# Recognizing a strand and its flanking loops on a Streptomyces PrcB family protein

A binder that docks against a β-strand faces a chemical problem. The backbone offers hydrogen bonds, but water offers them too, and one strand's backbone looks much like another's. Recognition therefore also calls for side chains that suit the surrounding surface. Here that surface belonged to a protease complex subunit of the PrcB family from Streptomyces, possibly a single domain of it, and the binder was a 75-residue miniprotein. All structures and outcomes described here were computed, and none came from a binding experiment.

Target sequence: MTPRRTGEIAFDHLVKGHHCGVRVATATVVRDQETWNGLWRSVTFGSSSPSEPPAVDWASRMVVFVGIGTRNTGGYQVEITRLYEEDDAIRVYMRETCPGPRAMVTCALTHPFHAVTSARRPDHVVFDFRLEIVTRE

Starting binder sequence: DEIVKRKVATDKKGYIYIMDVYYAEIRGEDYVVARVDKFNSKGNFVLMQLIDLPASVDPRGIDMSVTDDGEIIVS

The predicted pose of the binder on its target:
């Protein structure tokens, strides 16, 4: 029997980048402005013109944030690709894309991250993060 | 991947930290990975972090501590 809560969950892109202050691979779910402000300060740490955090309607939305930590070059990215609900658990699929063996990349440290919004879920919902690593051709 | 070591810690605010250490091959290179999951005092998920260490490190010798400020230290 397929549970009524089984299936893909819609989500919207919020923000993505290759340079941020979150230097340790980190995954988290944000449900309030204070937590979002703190995370965004970390994301923008070291910026000469730190932006305000993207706006979120916390009454109905939550943020899913993933960062893969430090990479030695450009050409890396991380993306949240699917949210899948099964009962009281949400599986977050994320994909790290690596530069191919012949890619022309910058020789600078990068810290790829991605944040999306999705419909707010209760605090007790368990999150399970799954990373797939692929290499560009 | 098979967990080689697990350690649990708490801090003064009641957060709970679970560290799992395992070997992993990532992009053709071998690593020791420490995965730390943080939960609040009600048992609700807060965050997860991954720390990659050289494959030469003995995973059974890896430990975790948490500072008074809530910083996670893997050594």
């Amino acid at each position: 029997m397929t549970p009524r809560r089984t299936g893909e969950i819609a989500f919207d892109h919020l923000v993505k980048g290759h340079h941020c202050g979150v230097r340790v691979a980190t995954a988290t779910v944000v449900r309030d402005q204070e937590t979002w402000n703190g995370l965004w300060r970390s994301v923008t740490f070291g910026s000469s013109s730190p932006s305000e955090p993207p706006a979120v309607d916390w009454a109905s939305r939550m943020v899913v944030f993933v960062g893969i930590g430090t990479r030695n070059t450009g050409g890396y990215q991380v993306e949240i690709t699917r949210l899948y609900e099964e009962d009281d658990a949400i599986r977050v699929y994320m994909r790290e894309t690596c530069p191919g063996p012949r890619a022309m990349v910058t020789c600078a440290l990068t810290h790829p991250f991605h944040a999306v919004t999705s419909a707010r879920r209760p605090d007790h919902v368990v999150f399970d993060f799954r990373l797939e690593i692929v290499t560009r051709e | 991947d098979e967990i080689v070591k697990r350690k649990v810690a708490t801090d003064k605010k009641g957060y709970i930290y679970i560290m799992d250490v395992y070997y992993a091959e990532i992009r053709g290179e071998d690593y020791v990975v420490a995965r730390v999951d943080k939960f609040n005092s009600k048992g609700n998920f807060v965050l997860m972090q991954l720390i990659d260490l050289p494959a030469s490190v003995d995973p059974r010798g890896i430990d975790m501590s948490v500072t008074d400020d809530g910083e996670i230290i893997v050594s």

In the starting model, the binder's fourth strand ran beside target residues Val24 to Thr28. Binder Phe45, in the preceding loop, lay against target Phe127 and Phe129, while binder Arg27 reached a separate patch around target Glu96. Each step altered the best design so far and was judged against it.

## The fourth strand and the neighboring loops

Step 1 combined N44K+F45Y+V46E. Binder Asn44 had rested on target Asp123, Phe45 on the two target phenylalanines, and Val46 had made a backbone hydrogen bond to target Thr28. The combination was predicted to weaken binding greatly, and no reliable bound arrangement emerged. Adding polar and charged groups in three consecutive positions may have disrupted this end of the interface, but their effects could not be separated.

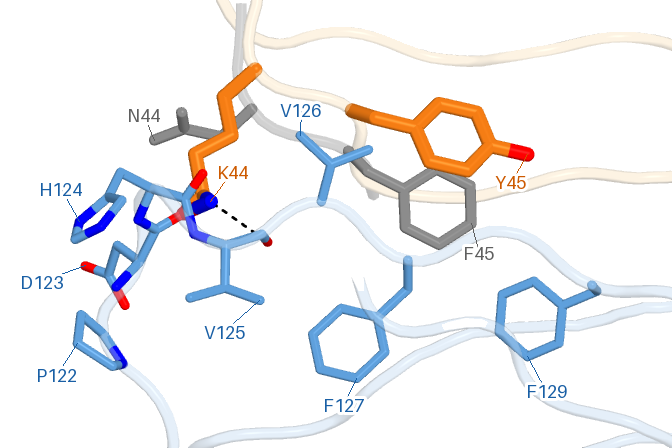
F45Y and N44K are shown near target Asp123, Phe127 and Phe129, with old side chains in gray, new ones in orange and target residues in blue. The close-ups each come from a single predicted structure, whose polar contacts are dashed; the text counts only contacts that most of the models share.

Step 2 introduced R27L+L47M+L50M. Binder Arg27 had formed a salt bridge with target Glu96 and touched Cys98, close to the like charge of target Arg71. Binder Leu47 had leaned on target Thr28, and Leu50 had paired its backbone with target Ala25. Predicted binding weakened sharply, and the model could not place the binder with confidence. Leucine cannot form a salt bridge, although either methionine might also have contributed.

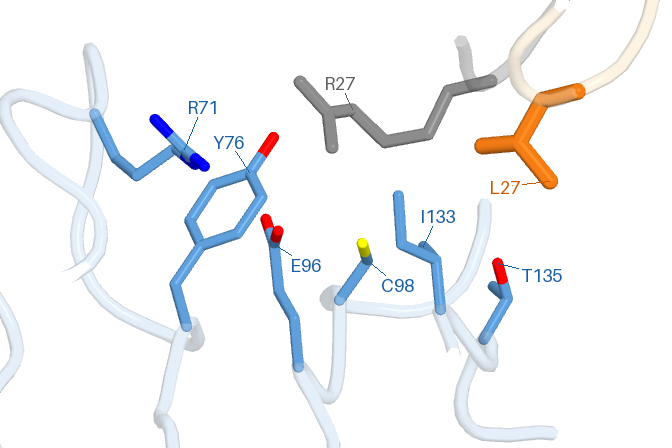
R27L is shown near target Arg71, Glu96 and Cys98, with the variant overlaid on the earlier design's pose.

In step 3, N44Y alone replaced the binder asparagine that lay against target Asp123. This was predicted to strengthen binding, and the change was kept. Tyr44 touched both Asp123 and His124 of the target. Its broad ring probably covered more of this loop, while its hydroxyl remained compatible with polar surroundings.

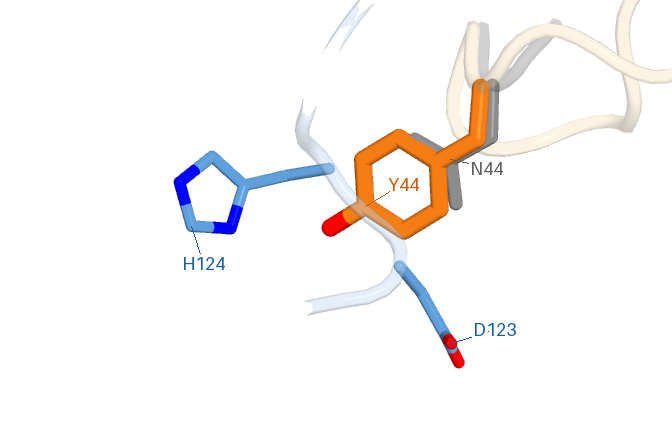
N44Y is shown beside target Asp123 and His124.

Step 4 made R27K+F45W+M48I. Binder Arg27, still paired with target Glu96, by now touched Ile133 as well as Cys98. Binder Phe45 and Met48 both met target Phe129, and Met48 also shared backbone hydrogen bonding with target Ala27. The prediction was for far weaker binding, with no trustworthy placement of the binder. All three replacements preserved chemical class but altered shape, so the result suggested that charge or hydrophobicity alone was insufficient at one or more of these positions.

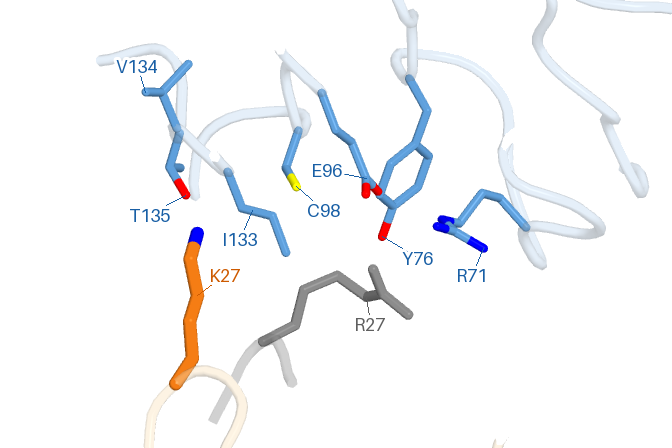
R27K is shown near target Arg71, Glu96, Cys98 and Ile133, with the variant superposed on the earlier design's pose.

Step 5, R27A+Y44N+M48F, altered the binder residues that touched target Glu96, the Asp123–His124 loop and Phe129, respectively. These changes were predicted to weaken binding severely, and the docking was too uncertain to interpret. They removed the salt-bridging group and undid the favorable tyrosine, leaving the effect of Phe48 unknown.

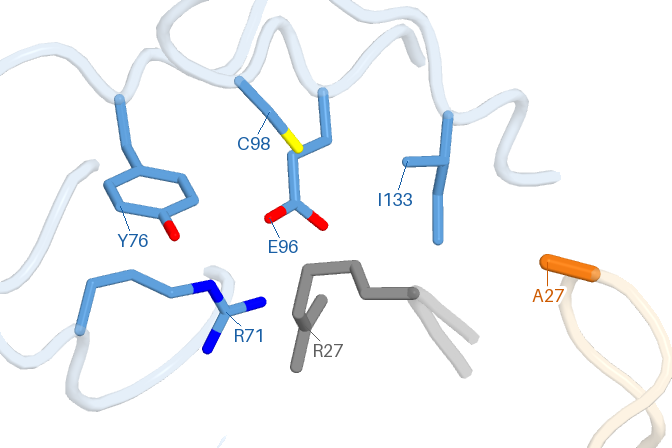
R27A is shown near target Arg71, Glu96 and Cys98, with the variant placed on the earlier design's pose.

## The surface around target Phe127 and Phe129

Step 6 made F45Y by itself, adding a hydroxyl to the binder ring that sat against target Phe127 and Phe129. The modelled result was a large weakening of binding. Tyr45 still touched both rings, and binder Arg35 even gained a salt bridge to target Asp128 and a hydrogen bond to the Phe129 backbone. The contacts therefore did not explain the loss. One possibility was that the hydroxyl crowded a nonpolar space or gave up water without finding a partner.

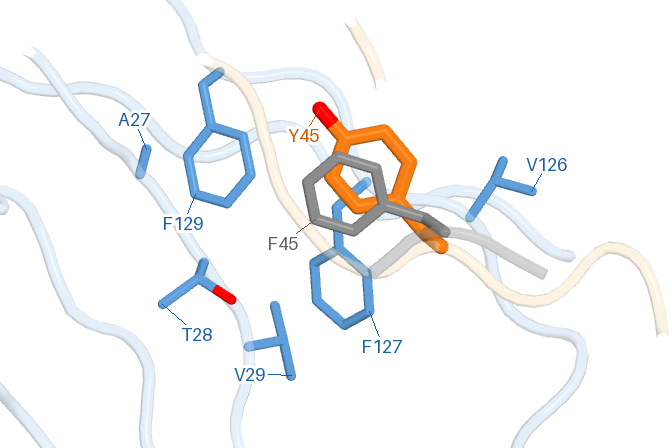
F45Y is shown with target Val29, Phe127 and Phe129.

In step 7, M48W enlarged the binder side chain resting on target Phe129. Binding was predicted to weaken. Trp48 kept the backbone pairing with target Ala27 and packed on both Ala27 and Phe129. Elsewhere, binder Phe45 gained contact with target Thr28, and binder Arg27 lost contact with target Cys98. These shifts suggested that the rigid indole forced an adjustment that flexible methionine had not required.

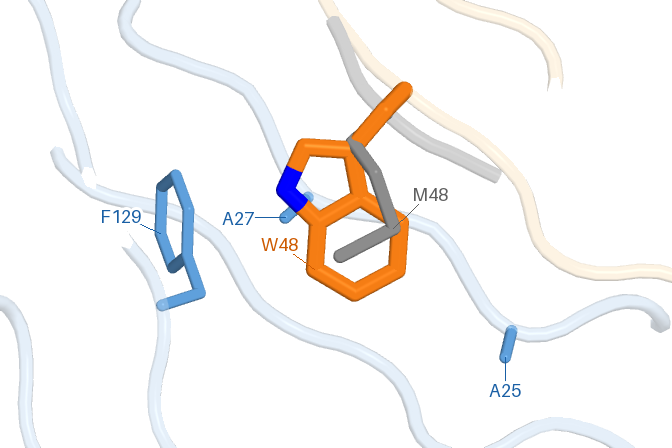
M48W is shown beside target Ala25, Ala27 and Phe129.

## Target Val24 and the binder's outer surface

Step 8 brought I51Y to a point farther along the binder's fourth strand, where isoleucine had only grazed target Val24. The change was predicted to strengthen binding and joined Tyr44 in the best design so far. Tyr51 packed against Val24, probably because its longer, flatter side chain covered nonpolar surface that isoleucine could scarcely reach. Binder Arg27 lost its contact with target Cys98 here too, so that contact appeared dispensable.

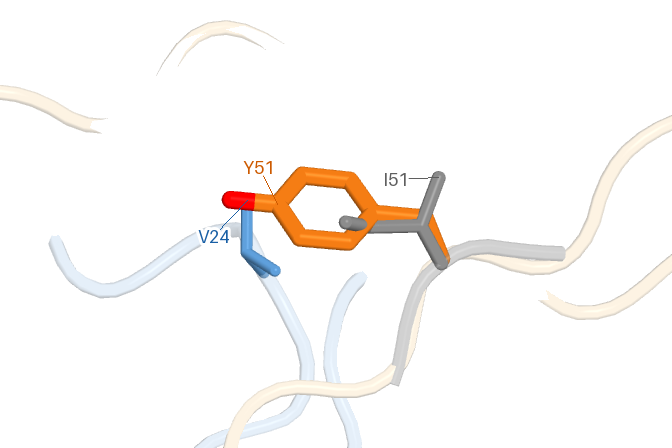
I51Y is shown next to target Val24.

Step 9 combined D1S+V4K+S41K at binder positions with no persistent target contact. Predicted binding strengthened, and all three changes were carried forward. The new residues made no lasting contact either, so the interface offered no explanation. The binder's more positive net charge or an effect on its fold might have mattered, but no single change could be credited.

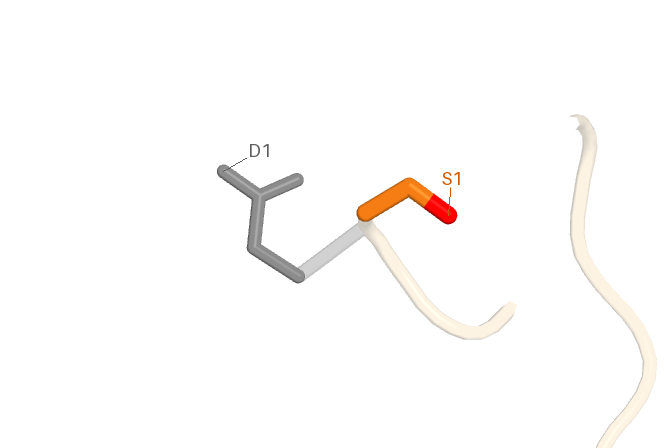
D1S is shown, with no target residue near enough to be drawn.

Step 10, S75G, removed the side chain of the binder's C-terminal residue, which had no regular contact with the target. Binding was predicted to stay about the same, and serine was retained. Gly75 also stayed clear of the target, consistent with a chain end that contributed little to recognition.

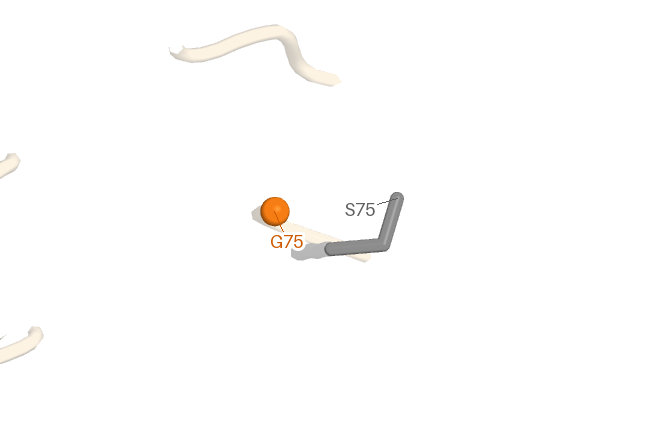
S75G is shown, with no target residue close enough to appear.

## The two ends of the paired strand

Step 11 used F45I to exchange the binder ring on target Phe127 and Phe129 for a branched aliphatic group. This was predicted to weaken binding drastically. Ile45 only brushed target Val126 and Phe127 and no longer reached Phe129, while binder Leu47 gained contact with target Thr26. Hydrophobicity alone was apparently insufficient without the reach and flat face of phenylalanine.

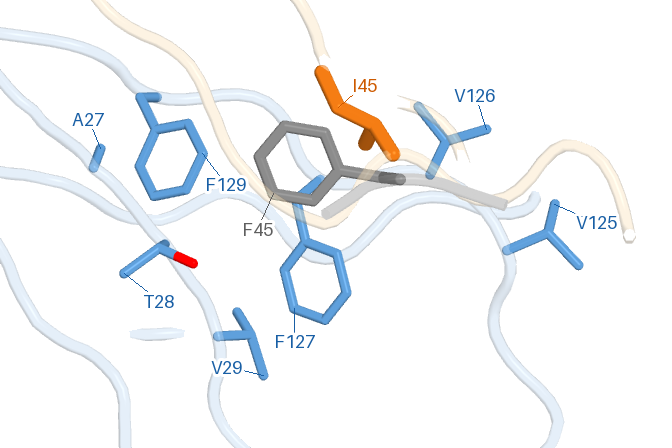
F45I is shown with target Val126, Phe127 and Phe129.

Step 12 made E25K+L50M+Y51I. Binder Glu25 had no stable target contact, Leu50 paired through its backbone with target Ala25, and Tyr51 covered target Val24. Weaker binding was predicted. Lys25 found no partner and Met50 preserved the backbone pairing, but Ile51 made only marginal contact with Val24. Loss of the tyrosine was the likeliest cause given step 8, although the other changes could have contributed.

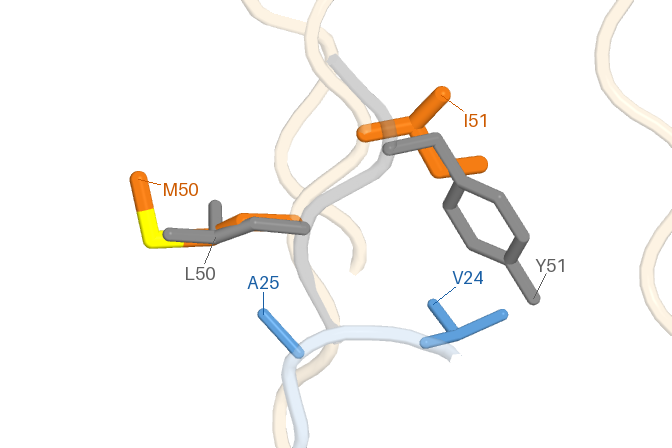
L50M and Y51I are shown beside target Val24 and Ala25.

In step 13, F45E put a carboxylate in place of the binder ring that met target Phe127 and Phe129. Binding was again predicted to weaken greatly. Glu45 made only glancing contact with target Val125 and Phe127, and binder Leu47 picked up target Thr26. Charge was probably costly on this nonpolar surface. Together with the tyrosine and isoleucine results, this pointed to a site suited to an unsubstituted phenyl ring.

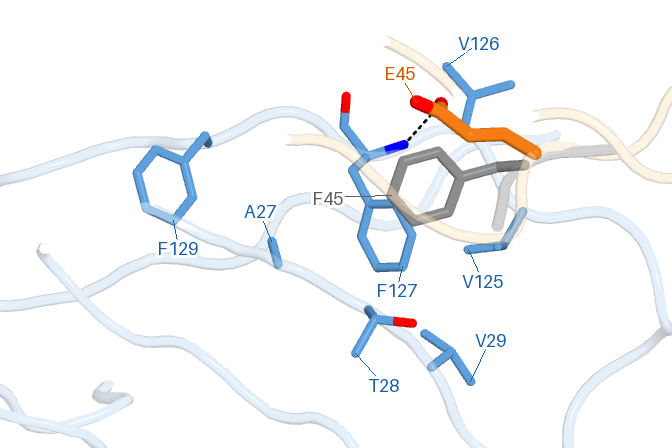
F45E is shown with target Val125, Phe127 and Phe129.

## The rim near target Ile133

Step 14, I26L, rearranged the branching of a binder side chain that lightly touched target Ile133. Predicted binding was essentially unchanged, and isoleucine stayed. Leu26 touched Ile133 just as lightly, suggesting that this peripheral position hardly distinguished the two isomers.

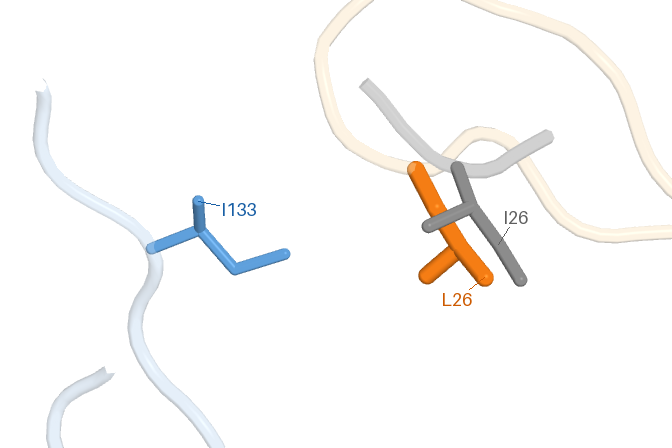
I26L is shown near target Ile133.

Step 15 combined I26L+F39Y+L53F. Of the original binder residues, only Ile26 had approached the target, skimming Ile133. The set was predicted to leave binding much as it was, and it was not adopted. Leu26 now packed on Ile133, while Tyr39 and Phe53 made no sustained contact. The closer packing brought no evident benefit in this combination.

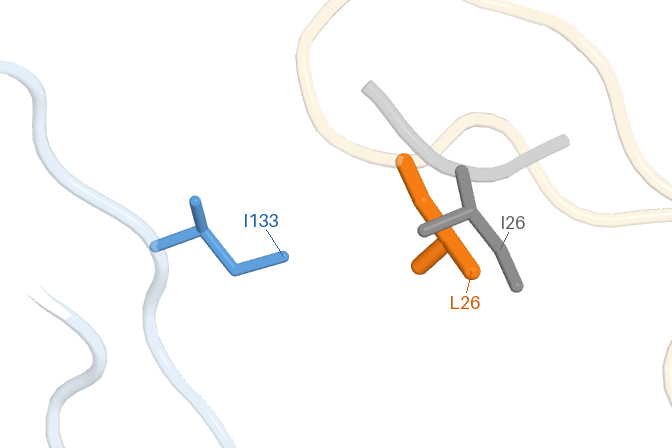
I26L is shown alongside target Ile133.

## Side chains along and around the strand pairing

Step 16 introduced Y44N+Q49K+Y51I. The binder's two tyrosines had covered target Asp123, His124 and Val24, while Gln49 packed on target Val24 and Thr26 and hydrogen-bonded to Thr26. A large weakening of binding was predicted. Lys49 kept the glutamine's contacts, but Asn44 lost His124 and Ile51 scarcely reached Val24. Undoing two favorable changes plausibly explained the result, so the lysine could not be judged separately.

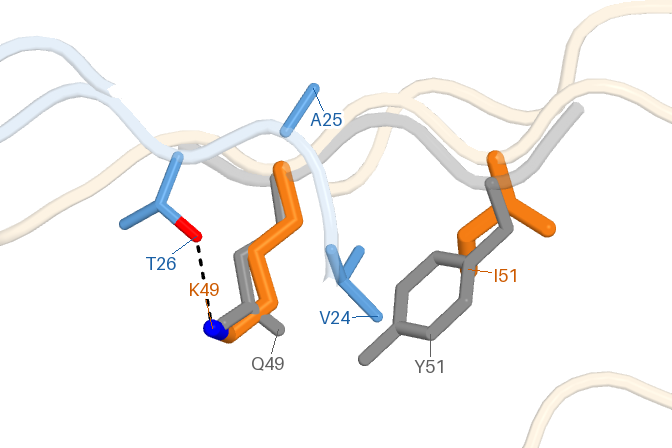
Q49K and Y51I are shown with target Val24, Ala25 and Thr26.

Step 17 applied R27A+Y44N+M48F again, now in the design carrying Tyr51 and the step 9 changes. Binder Arg27 had engaged target Glu96 and Ile133, Tyr44 the Asp123–His124 loop, and Met48 Ala27 and Phe129. The combination was predicted to weaken binding markedly, though this time the contacts could be read. Ala27 of the binder lost the salt bridge and only grazed Ile133, and Asn44 touched Asp123 alone. Phe48 kept the backbone pairing and packed on target Ala27 and Phe129. The lost contacts were likely contributors, although added bulk at position 48 might also have hurt, as in step 7.

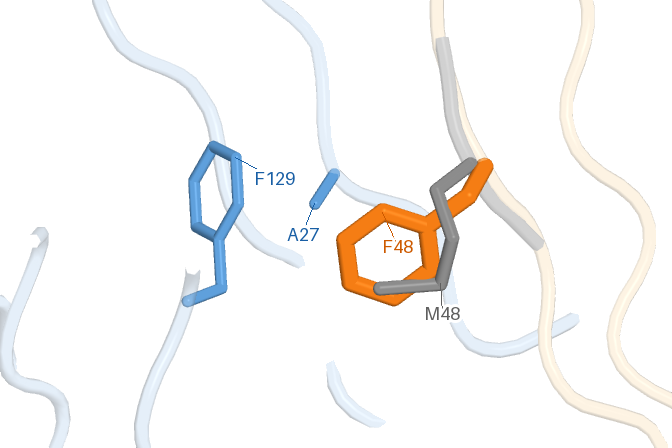
M48F is shown against target Ala27 and Phe129.

In step 18, D52E lengthened a binder carboxylate that had no consistent target contact. No appreciable change in binding was predicted, so aspartate remained. Glu52 came just within reach of target Arg71 without forming a salt bridge. Such a slight encounter between opposite charges probably offered little over contact with water.

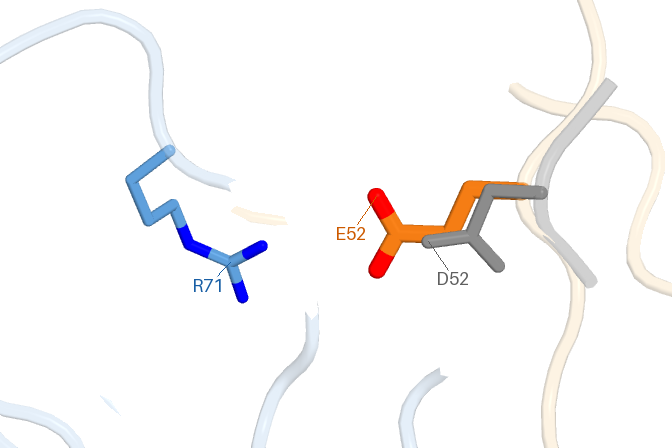
D52E is shown near target Arg71.

Step 19 made Y44F+F45A+Q49N, altering the binder residues on the target's Asp123–His124 loop, its paired phenylalanines, and Val24 and Thr26. Binding was predicted to weaken profoundly, and no dependable complex was obtained. Removing the Phe45 ring was the leading suspect, given the single changes at that position. The missing hydroxyl at 44 and the shorter amide at 49 could not be assessed individually.

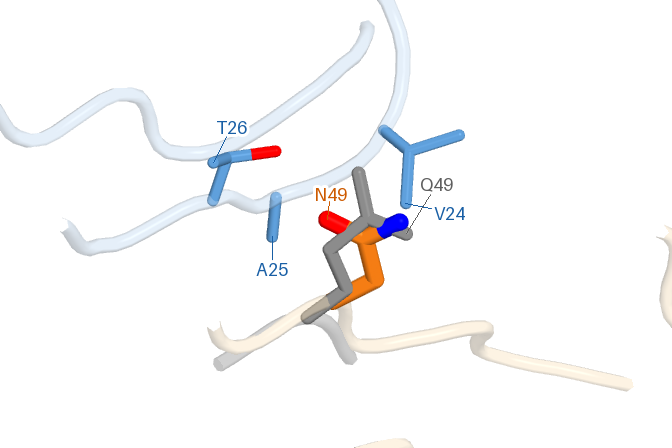
Q49N is shown near target Val24, Ala25 and Thr26, with the variant overlaid on the earlier design's pose.

## The whole interface

The best design overall came from step 9 and carried D1S+V4K+S41K+N44Y+I51Y. It was predicted to bind far more strongly than the starting design, and its interface was modelled with confidence.

Final binder sequence: SEIKKRKVATDKKGYIYIMDVYYAEIRGEDYVVARVDKFNKKGYFVLMQLYDLPASVDPRGIDMSVTDDGEIIVS

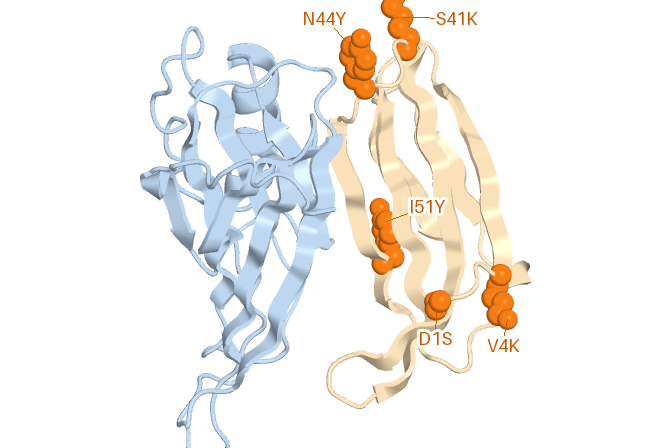
The final complex is shown with the target in pale blue, the binder in pale orange and the side chains that differ from the start as orange spheres.

The predictions favored a binder strand hydrogen-bonded through the backbone of positions 46, 48 and 50 to target Thr28, Ala27 and Ala25. The clearest side-chain preference was for phenylalanine at binder position 45, against target Phe127 and Phe129. Flexible methionine was preferred to tryptophan at 48. Tyrosines were favored at both ends of this segment, at 44 over target Asp123 and His124 and at 51 over target Val24.

The best design also kept binder Arg27 paired with target Glu96, Leu47 on target Thr28, and Gln49 hydrogen-bonded to target Thr26, although none of these was changed in isolation. Ser1, Lys4 and Lys41 on the binder were favored only as a group. The predictions argued against a hydroxyl, a negative charge or a branched aliphatic group at 45, a bulky indole at 48, and a return to the smaller residues at 44 and 51.